Substitutions in a minibinder against a Microgenomates alpha/beta hydrolase

The target was an alpha/beta hydrolase from the Microgenomates group, possibly a single domain of it.

Target sequence: MKFVIFHGTYGSSSGNWFPYLKKQMELIGQEVILPQFPIDNHEELLKLGPKKAKAKIQNLDNWLDFFKKNIFKEIKREKKVVFVAHSIGPVFTLRVLEKFNIQLDCAIFVAPFLTVPKMAWDYELATRGFFKEDFNFEKLKKLIPVSYVVYGDKDPYVDKKYTFEFGSKMGSQFIEVRGGGHLNAEFKFFSFPLVYELCKTRIDTKEYL

Starting minibinder: MIIKAGGTFSSFFAGILRKFHELAQKNGAILIIIQEEDENGKKVLTVKIVPKDDDDDDDDDDDDVLGEMEFVLDDDDE

Co-folded model of the target and the binder:
Amino acid sequence: MKFVIFHGTYGSSSGNWFPYLKKQMELIGQEVILPQFPIDNHEELLKLGPKKAKAKIQNLDNWLDFFKKNIFKEIKREKKVVFVAHSIGPVFTLRVLEKFNIQLDCAIFVAPFLTVPKMAWDYELATRGFFKEDFNFEKLKKLIPVSYVVYGDKDPYVDKKYTFEFGSKMGSQFIEVRGGGHLNAEFKFFSFPLVYELCKTRIDTKEYL
Amino acid sequence: MIIKAGGTFSSFFAGILRKFHELAQKNGAILIIIQEEDENGKKVLTVKIVPKDDDDDDDDDDDDVLGEMEFVLDDDDE
């Protein structure tokens, strides 16, 4: 089975628990795509300040184009695909599925939100463009019949009301990680056995028993 | 924190999660999982199946849990 992992805003394919998940899934014979999406240089953007900085590279159109050119061809003939996405990655997943009409076996949404939460200006700048259009949740739920929302109970960036909004709209099962915060490197998430176990629920039990 | 996948319980955990998900769907219920650390730093998962209709303003929710199980995620091999 093929798994696709999306990092978040200003994220890296080498950050957080993403390499851990890729390694664990590959050890049990699964294929994993962990792409680096185009991001703005965070330090340089911060130096420009809120009046001058722009999301020139890290925006929805560039991410959709990158997905089309580098990822879509690898998954379009797959019978079953799972997406695992962190932070802005869940909303980007919804945009991808609508645009390319991709059927997933499952989606695992880590710290998702459907409304731009109150956040620092640099993150808001990079994030707000992903929310310009409405979502067709009737269609999306058919494209993702099984989904999980995984969130920390004290996420300082995403109030859980936004995460509940996401999961309610998508009909997701909720998973609370106490002390997890934003479920990233800041909160010591360099591995994530729970997400690995969720991924294993989608493959034949013979592949990991 | 560094966690290695290992141990016998890790091998069966996905199968148990699959069964809990199936039970939740069959009963129109919500799967709620709580991951926390115990006093020794080990990950403990509590898996609950709770009825989907939580909006009916019922004050005594304790008897609404349809199923519950605890797991210790042991990343320390001997």

All structures and outcomes here are model predictions, and none has been checked by experiment.

The first design made L31Q+L73F, in the binder's first strand and a loop. Neither leucine had identifiable partners, because the starting binder, which served as the working design, could not be placed reliably on the target. With these substitutions, recognition of the target was predicted to deteriorate. The variant could not be placed either, so contacts offered no explanation.

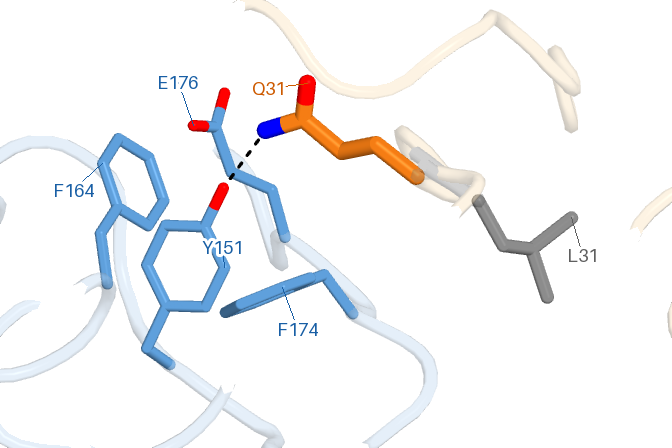
L31Q near target Tyr151, Phe164, Phe174 and Glu176, with the old binder overlaid on the new pose, the old side chain gray, the new one orange and target residues blue. Each close-up shows one of several predicted models, with close polar atoms joined by dashes; a bond that most other predictions lack is treated as absent in the text.

Next came M1Y+A5R, at two loop positions near the N-terminus with no assignable contacts. This variant would presumably bind on par with the working design. Adding an aromatic ring and a positive charge left its placement uncertain.

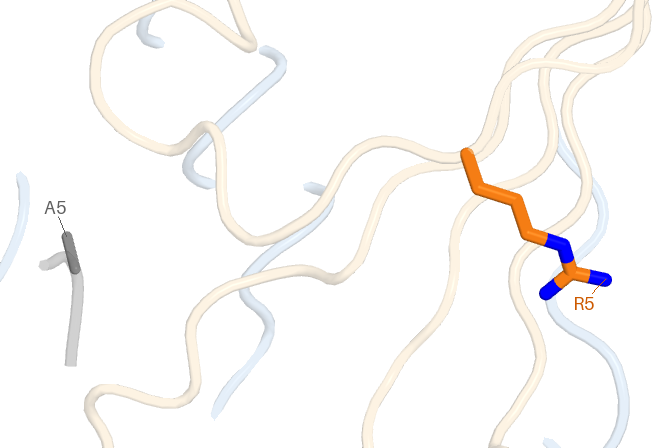
A5R, with the old binder overlaid and no target residue close enough to draw.

F12M+A29M put methionines in the first helix and first strand, again where no partners were known. Put simply, the binder was expected to stick about as before. It still had no dependable binding mode.

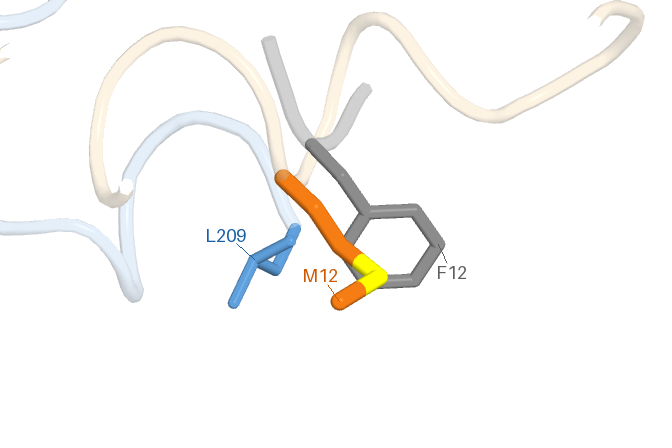
F12M beside target Leu209.

F13T+A14R replaced neighboring helix residues whose contacts were likewise undefined. Should the binder carry both, its predicted affinity would hold roughly steady. Thr13 lay against target Glu197 and Arg14 grazed target Lys200, Thr201 and Tyr208, which brought the helix to a target helix without evident benefit.

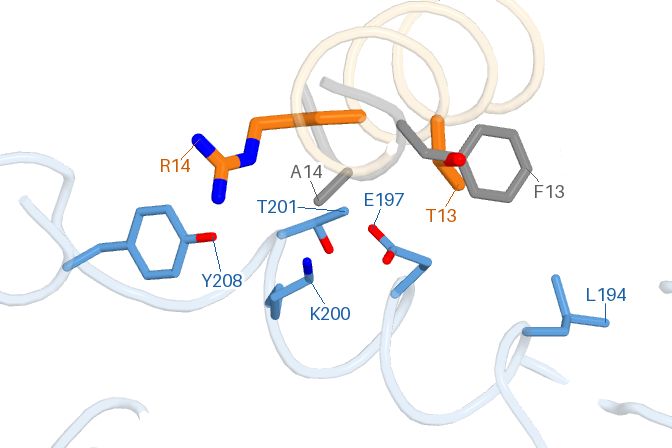
F13T+A14R with target Leu194, Glu197, Lys200, Thr201 and Tyr208.

H21E+I32K placed an acid in the helix and a base in the strand, replacing residues with no established partners. With the working design as the baseline, the pair raised predicted affinity greatly and was carried forward. Glu21 formed a hydrogen bond to target Tyr148 and a salt bridge with target Arg202, while Lys32 made no lasting target contact. A carboxylate suits that pair of donors and may have anchored the helix, although this design did not separate the substitutions.

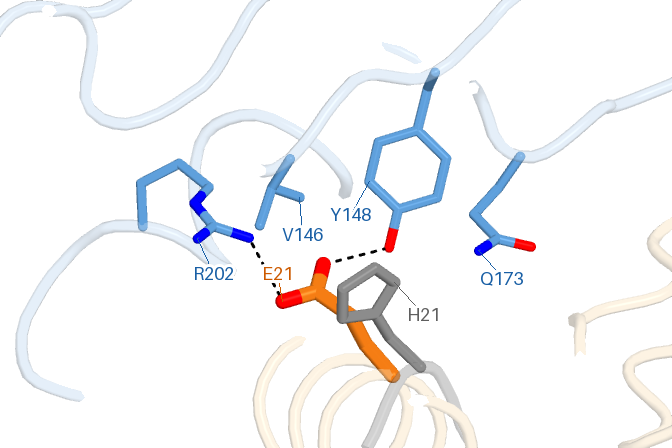
H21E with target Val146, Tyr148, Gln173 and Arg202.

L31N altered a strand leucine that rested against target Gln173 and shared a backbone hydrogen bond with it. Judged against the working design, it conferred greatly diminished binding in the model. Asn31 hydrogen-bonded to Gln173, but the binder shifted, and its Phe12, Gly15 and Arg18 lost contacts with target Leu209, Tyr208 and Thr201, respectively. Leucine's nonpolar bulk probably seated the strand better than a small amide could.

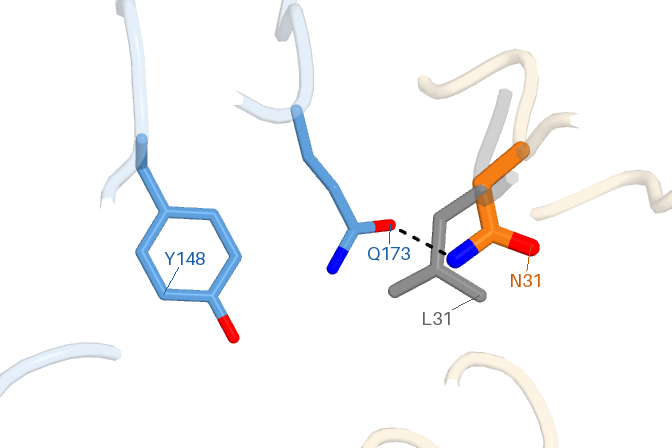
L31N with target Tyr148 and Gln173.

R18N+E21S shortened two helix side chains. Arg18 had lain against target Thr201 and hydrogen-bonded to its backbone, despite the like charge of target Arg202 nearby, and Glu21 had held Tyr148 and Arg202. With both substitutions made, recognition was predicted to worsen. Neither new residue kept a steady contact, and as the pose moved, binder residues 12 to 14 lost packing contacts. The replacements were probably too short to reach, though either could have been responsible.

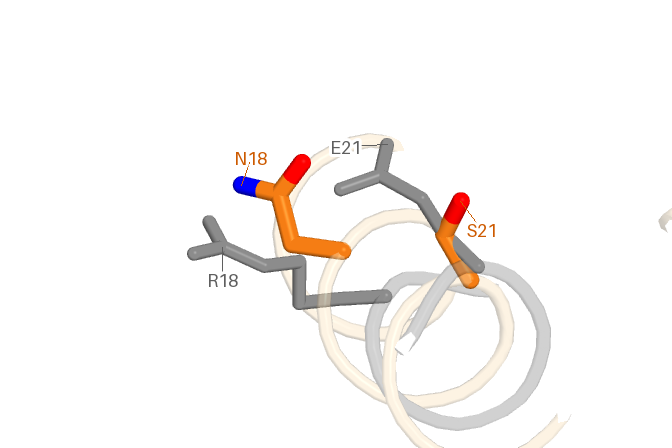
R18N+E21S, with the old binder overlaid and no target residue close enough to draw.

In Q35P+D75V, strand residue Gln35 had paired its backbone with target Glu176 and Arg178 and touched Val177, whereas loop residue Asp75 had no steady partner. The variant would presumably bind far more weakly than the working design. It no longer had a credible pose. Proline lacks the backbone NH used in strand pairing, making it the likelier cause, but Val75 was not tested alone.

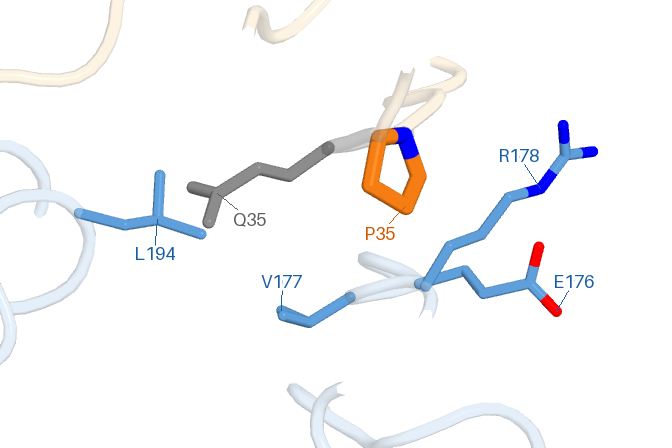
Q35P laid onto the earlier pose, with target Glu176, Val177, Arg178 and Leu194.

D57G removed a side chain from the binder's aspartate-rich loop, at a position with no regular target contact. Put simply, it made the modelled binder stick more tightly, and it joined the working design. Gly57 also stayed off the target, yet Glu21 gained contact with target Val146, Ile30 met target Phe174, and Leu31 paired its backbone with Phe174. The effect appeared indirect, perhaps through added flexibility or reduced charge crowding in the loop.

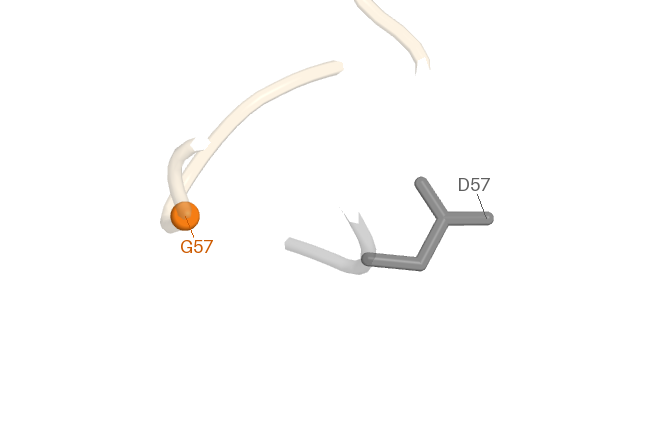
D57G, with the old binder overlaid and no target residue close enough to draw.

E36Q neutralized a strand glutamate that lay along target Arg178 and formed a salt bridge with it. Should the binder carry it, its computed affinity would stay about level, so Glu36 was retained. Gln36 kept the packing and hydrogen-bonded to Arg178, suggesting that a polar group of this length sufficed without the charge.

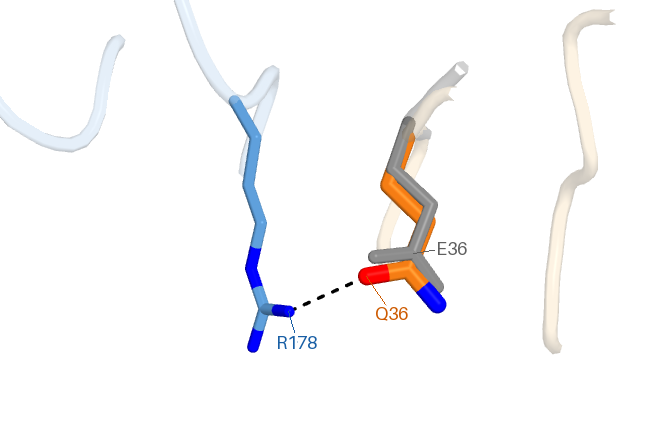
E36Q beside target Arg178.

E21D took one methylene out of the glutamate that engaged target Val146, Tyr148 and Arg202. Relative to the working design, it lowered predicted affinity. Asp21 held none of those partners, the binder shifted, and Arg18 lost its grip on target Thr201. Since the charge was unchanged, reach appeared to matter here, consistent with the earlier loss of contacts by serine.

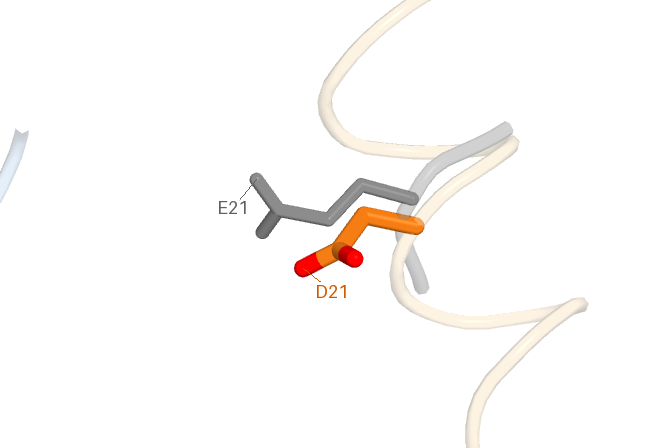
E21D, with the old binder overlaid and no target residue close enough to draw.

R18K+L31D replaced the arginine bonded to target Thr201 and the leucine that touched target Gln173 and paired with Phe174. Judged against the working design, it conferred much poorer predicted binding. Lys18 found no stable partner, and Asp31 made only a hydrogen bond to Gln173. The shifted binder picked up contacts with target Leu194 and Lys200, but Glu21 lost its packing against Val146 and Tyr148. The result echoed L31N, although losing the arginine's guanidinium may also have contributed.

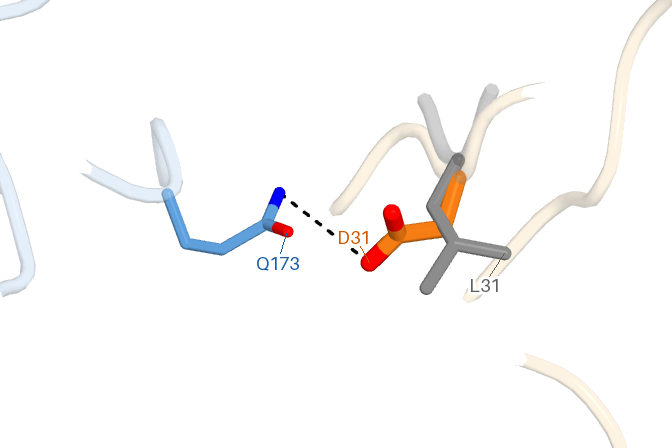
L31D beside target Gln173, with the old binder overlaid.

I33Q+K52V changed a strand isoleucine that leaned on target Ile175 and paired with the backbones of Phe174 and Glu176, along with a loop lysine that brushed target Gly171. With both in place, recognition was predicted to deteriorate sharply. Gln33 kept Ile175 and Glu176 and hydrogen-bonded to Gln173, but the Phe174 pairing disappeared, and Val52 had no steady contact. The pose shifted, costing Phe13 and Ala14 helix contacts. A branched, nonpolar residue likely suited both the strand and Ile175 better, though the substitutions were not separated.

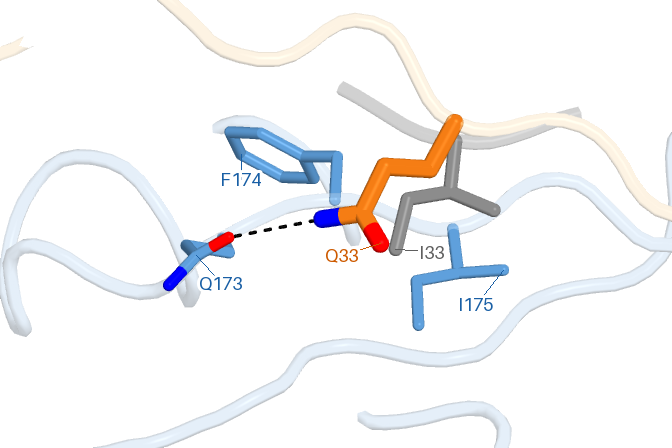
I33Q with target Gln173, Phe174 and Ile175.

G15L added bulk to a helix position that only skimmed target Thr205 and Tyr208. The variant would presumably bind about as well as the working design, and it was not adopted. Leu15 sat against Thr205 and made a backbone hydrogen bond to Tyr208. This edge of the site evidently had room but offered little reward for filling it.

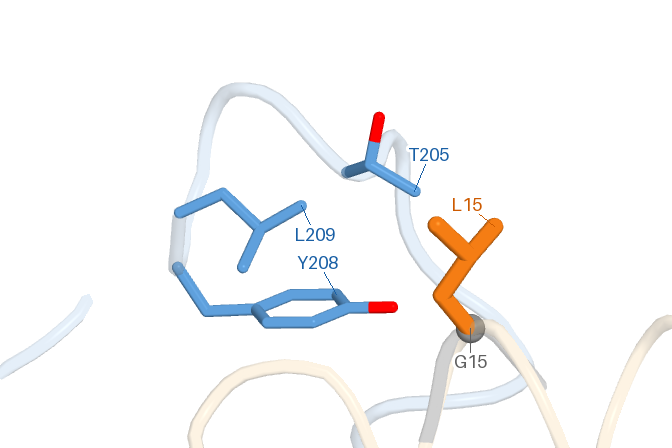
G15L with target Thr205, Tyr208 and Leu209.

I34L+Q35Y altered adjacent strand residues: Ile34 touched target Arg178, and Gln35 paired with the backbones of Glu176 and Arg178. Put simply, the binder was predicted to stick more tightly, and both entered the working design. Leu34 reached Glu176 as well as Arg178, while Tyr35 preserved the pairing and lay against target Val177 and Leu194. Covering that nonpolar patch plausibly outweighed the packing lost by Ala14 and Arg18, but the gain belonged to the pair.

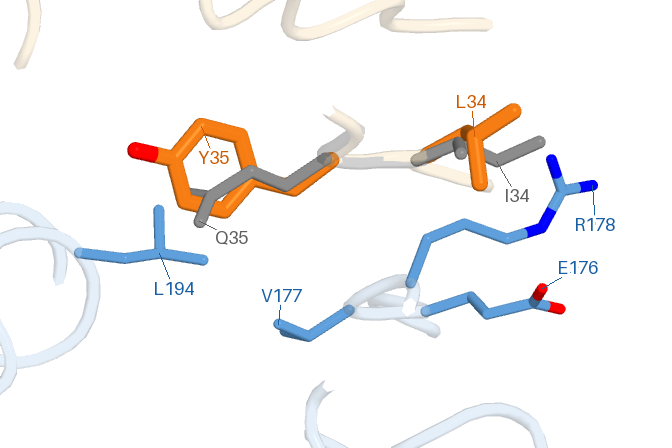
I34L+Q35Y with target Glu176, Val177, Arg178 and Leu194.

F9E+Y35H replaced that tyrosine and a loop phenylalanine nestled against target Pro193, Leu194 and Glu197. Should the binder carry both, its predicted affinity would fall steeply. His35 kept the tyrosine's partners, whereas Glu9 had no lasting contact. Suspicion therefore fell mainly on position 9, where an acid would cover nonpolar surface poorly and could be repelled by Glu197, although the histidine might have shared the blame.

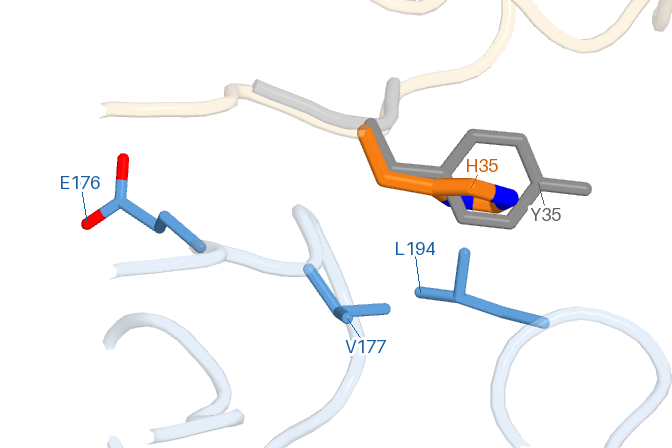
Y35H with target Glu176, Val177 and Leu194.

A14R, this time alone, enlarged a helix alanine that fitted against target Lys200 and Thr201. With the working design as the baseline, it left predicted affinity about unchanged and was not kept. Arg14 merely grazed target Tyr208, and the pose shifted. Phe13 gained target Leu194 and Leu198, while Leu17 lost Thr201 and Glu21 lost its packing on Tyr148, so gains and losses may have cancelled.

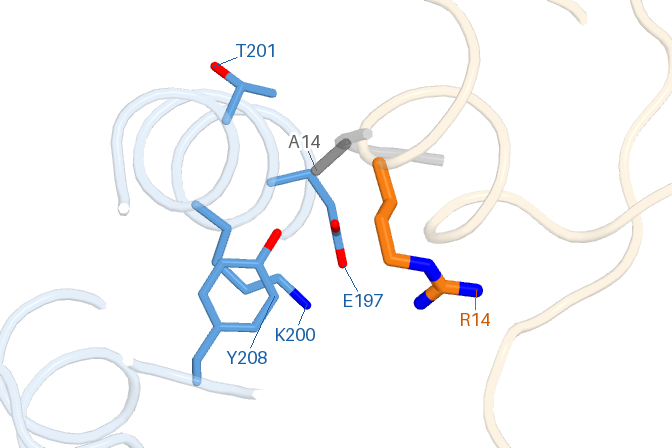
A14R with target Glu197, Lys200, Thr201 and Tyr208.

The best design overall combined H21E+I32K, D57G and I34L+Q35Y. It was predicted to bind far better than the start, with a confidently modelled interface.

Final minibinder: MIIKAGGTFSSFFAGILRKFEELAQKNGAILKILYEEDENGKKVLTVKIVPKDDDDGDDDDDDDVLGEMEFVLDDDDE

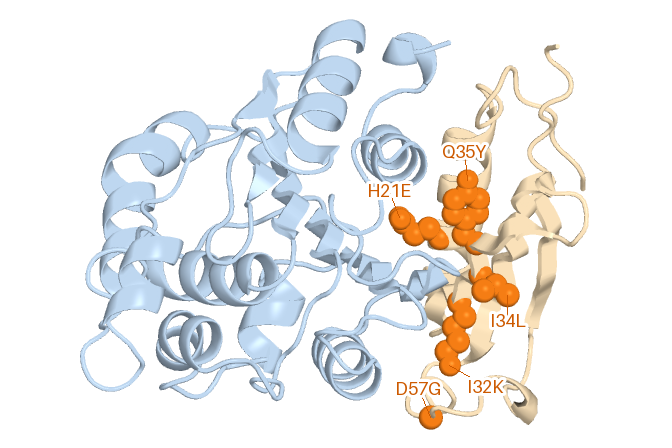
The final complex, with the target pale blue, the binder pale orange and side chains that differ from the start as orange spheres.

The predictions favored a binder that paired a strand with target residues 173 to 178 and laid a helix along the target's helical surface. In the strand, binder positions 31, 33 and 35 supplied the backbone hydrogen bonds. Nonpolar Leu31 and Ile33 were preferred against target Gln173 and Ile175, with Leu34 beside them and aromatic Tyr35 over target Val177 and Leu194. Position 36 accepted glutamate or glutamine opposite target Arg178.

In the helix, the predictions favored a full-length glutamate at 21 for target Tyr148 and Arg202 and, less certainly, arginine at 18 for the Thr201 backbone. Just before the helix, Phe9 appeared well suited to target Pro193 and Leu194. Positions 14 and 15 tolerated bulk without gain, and glycine at 57 helped from outside the interface. The substitutions to avoid were shorter side chains at 21 and polar ones at 31, and, on the evidence of paired changes only, glutamine at 33, proline at 35 and an acid at 9.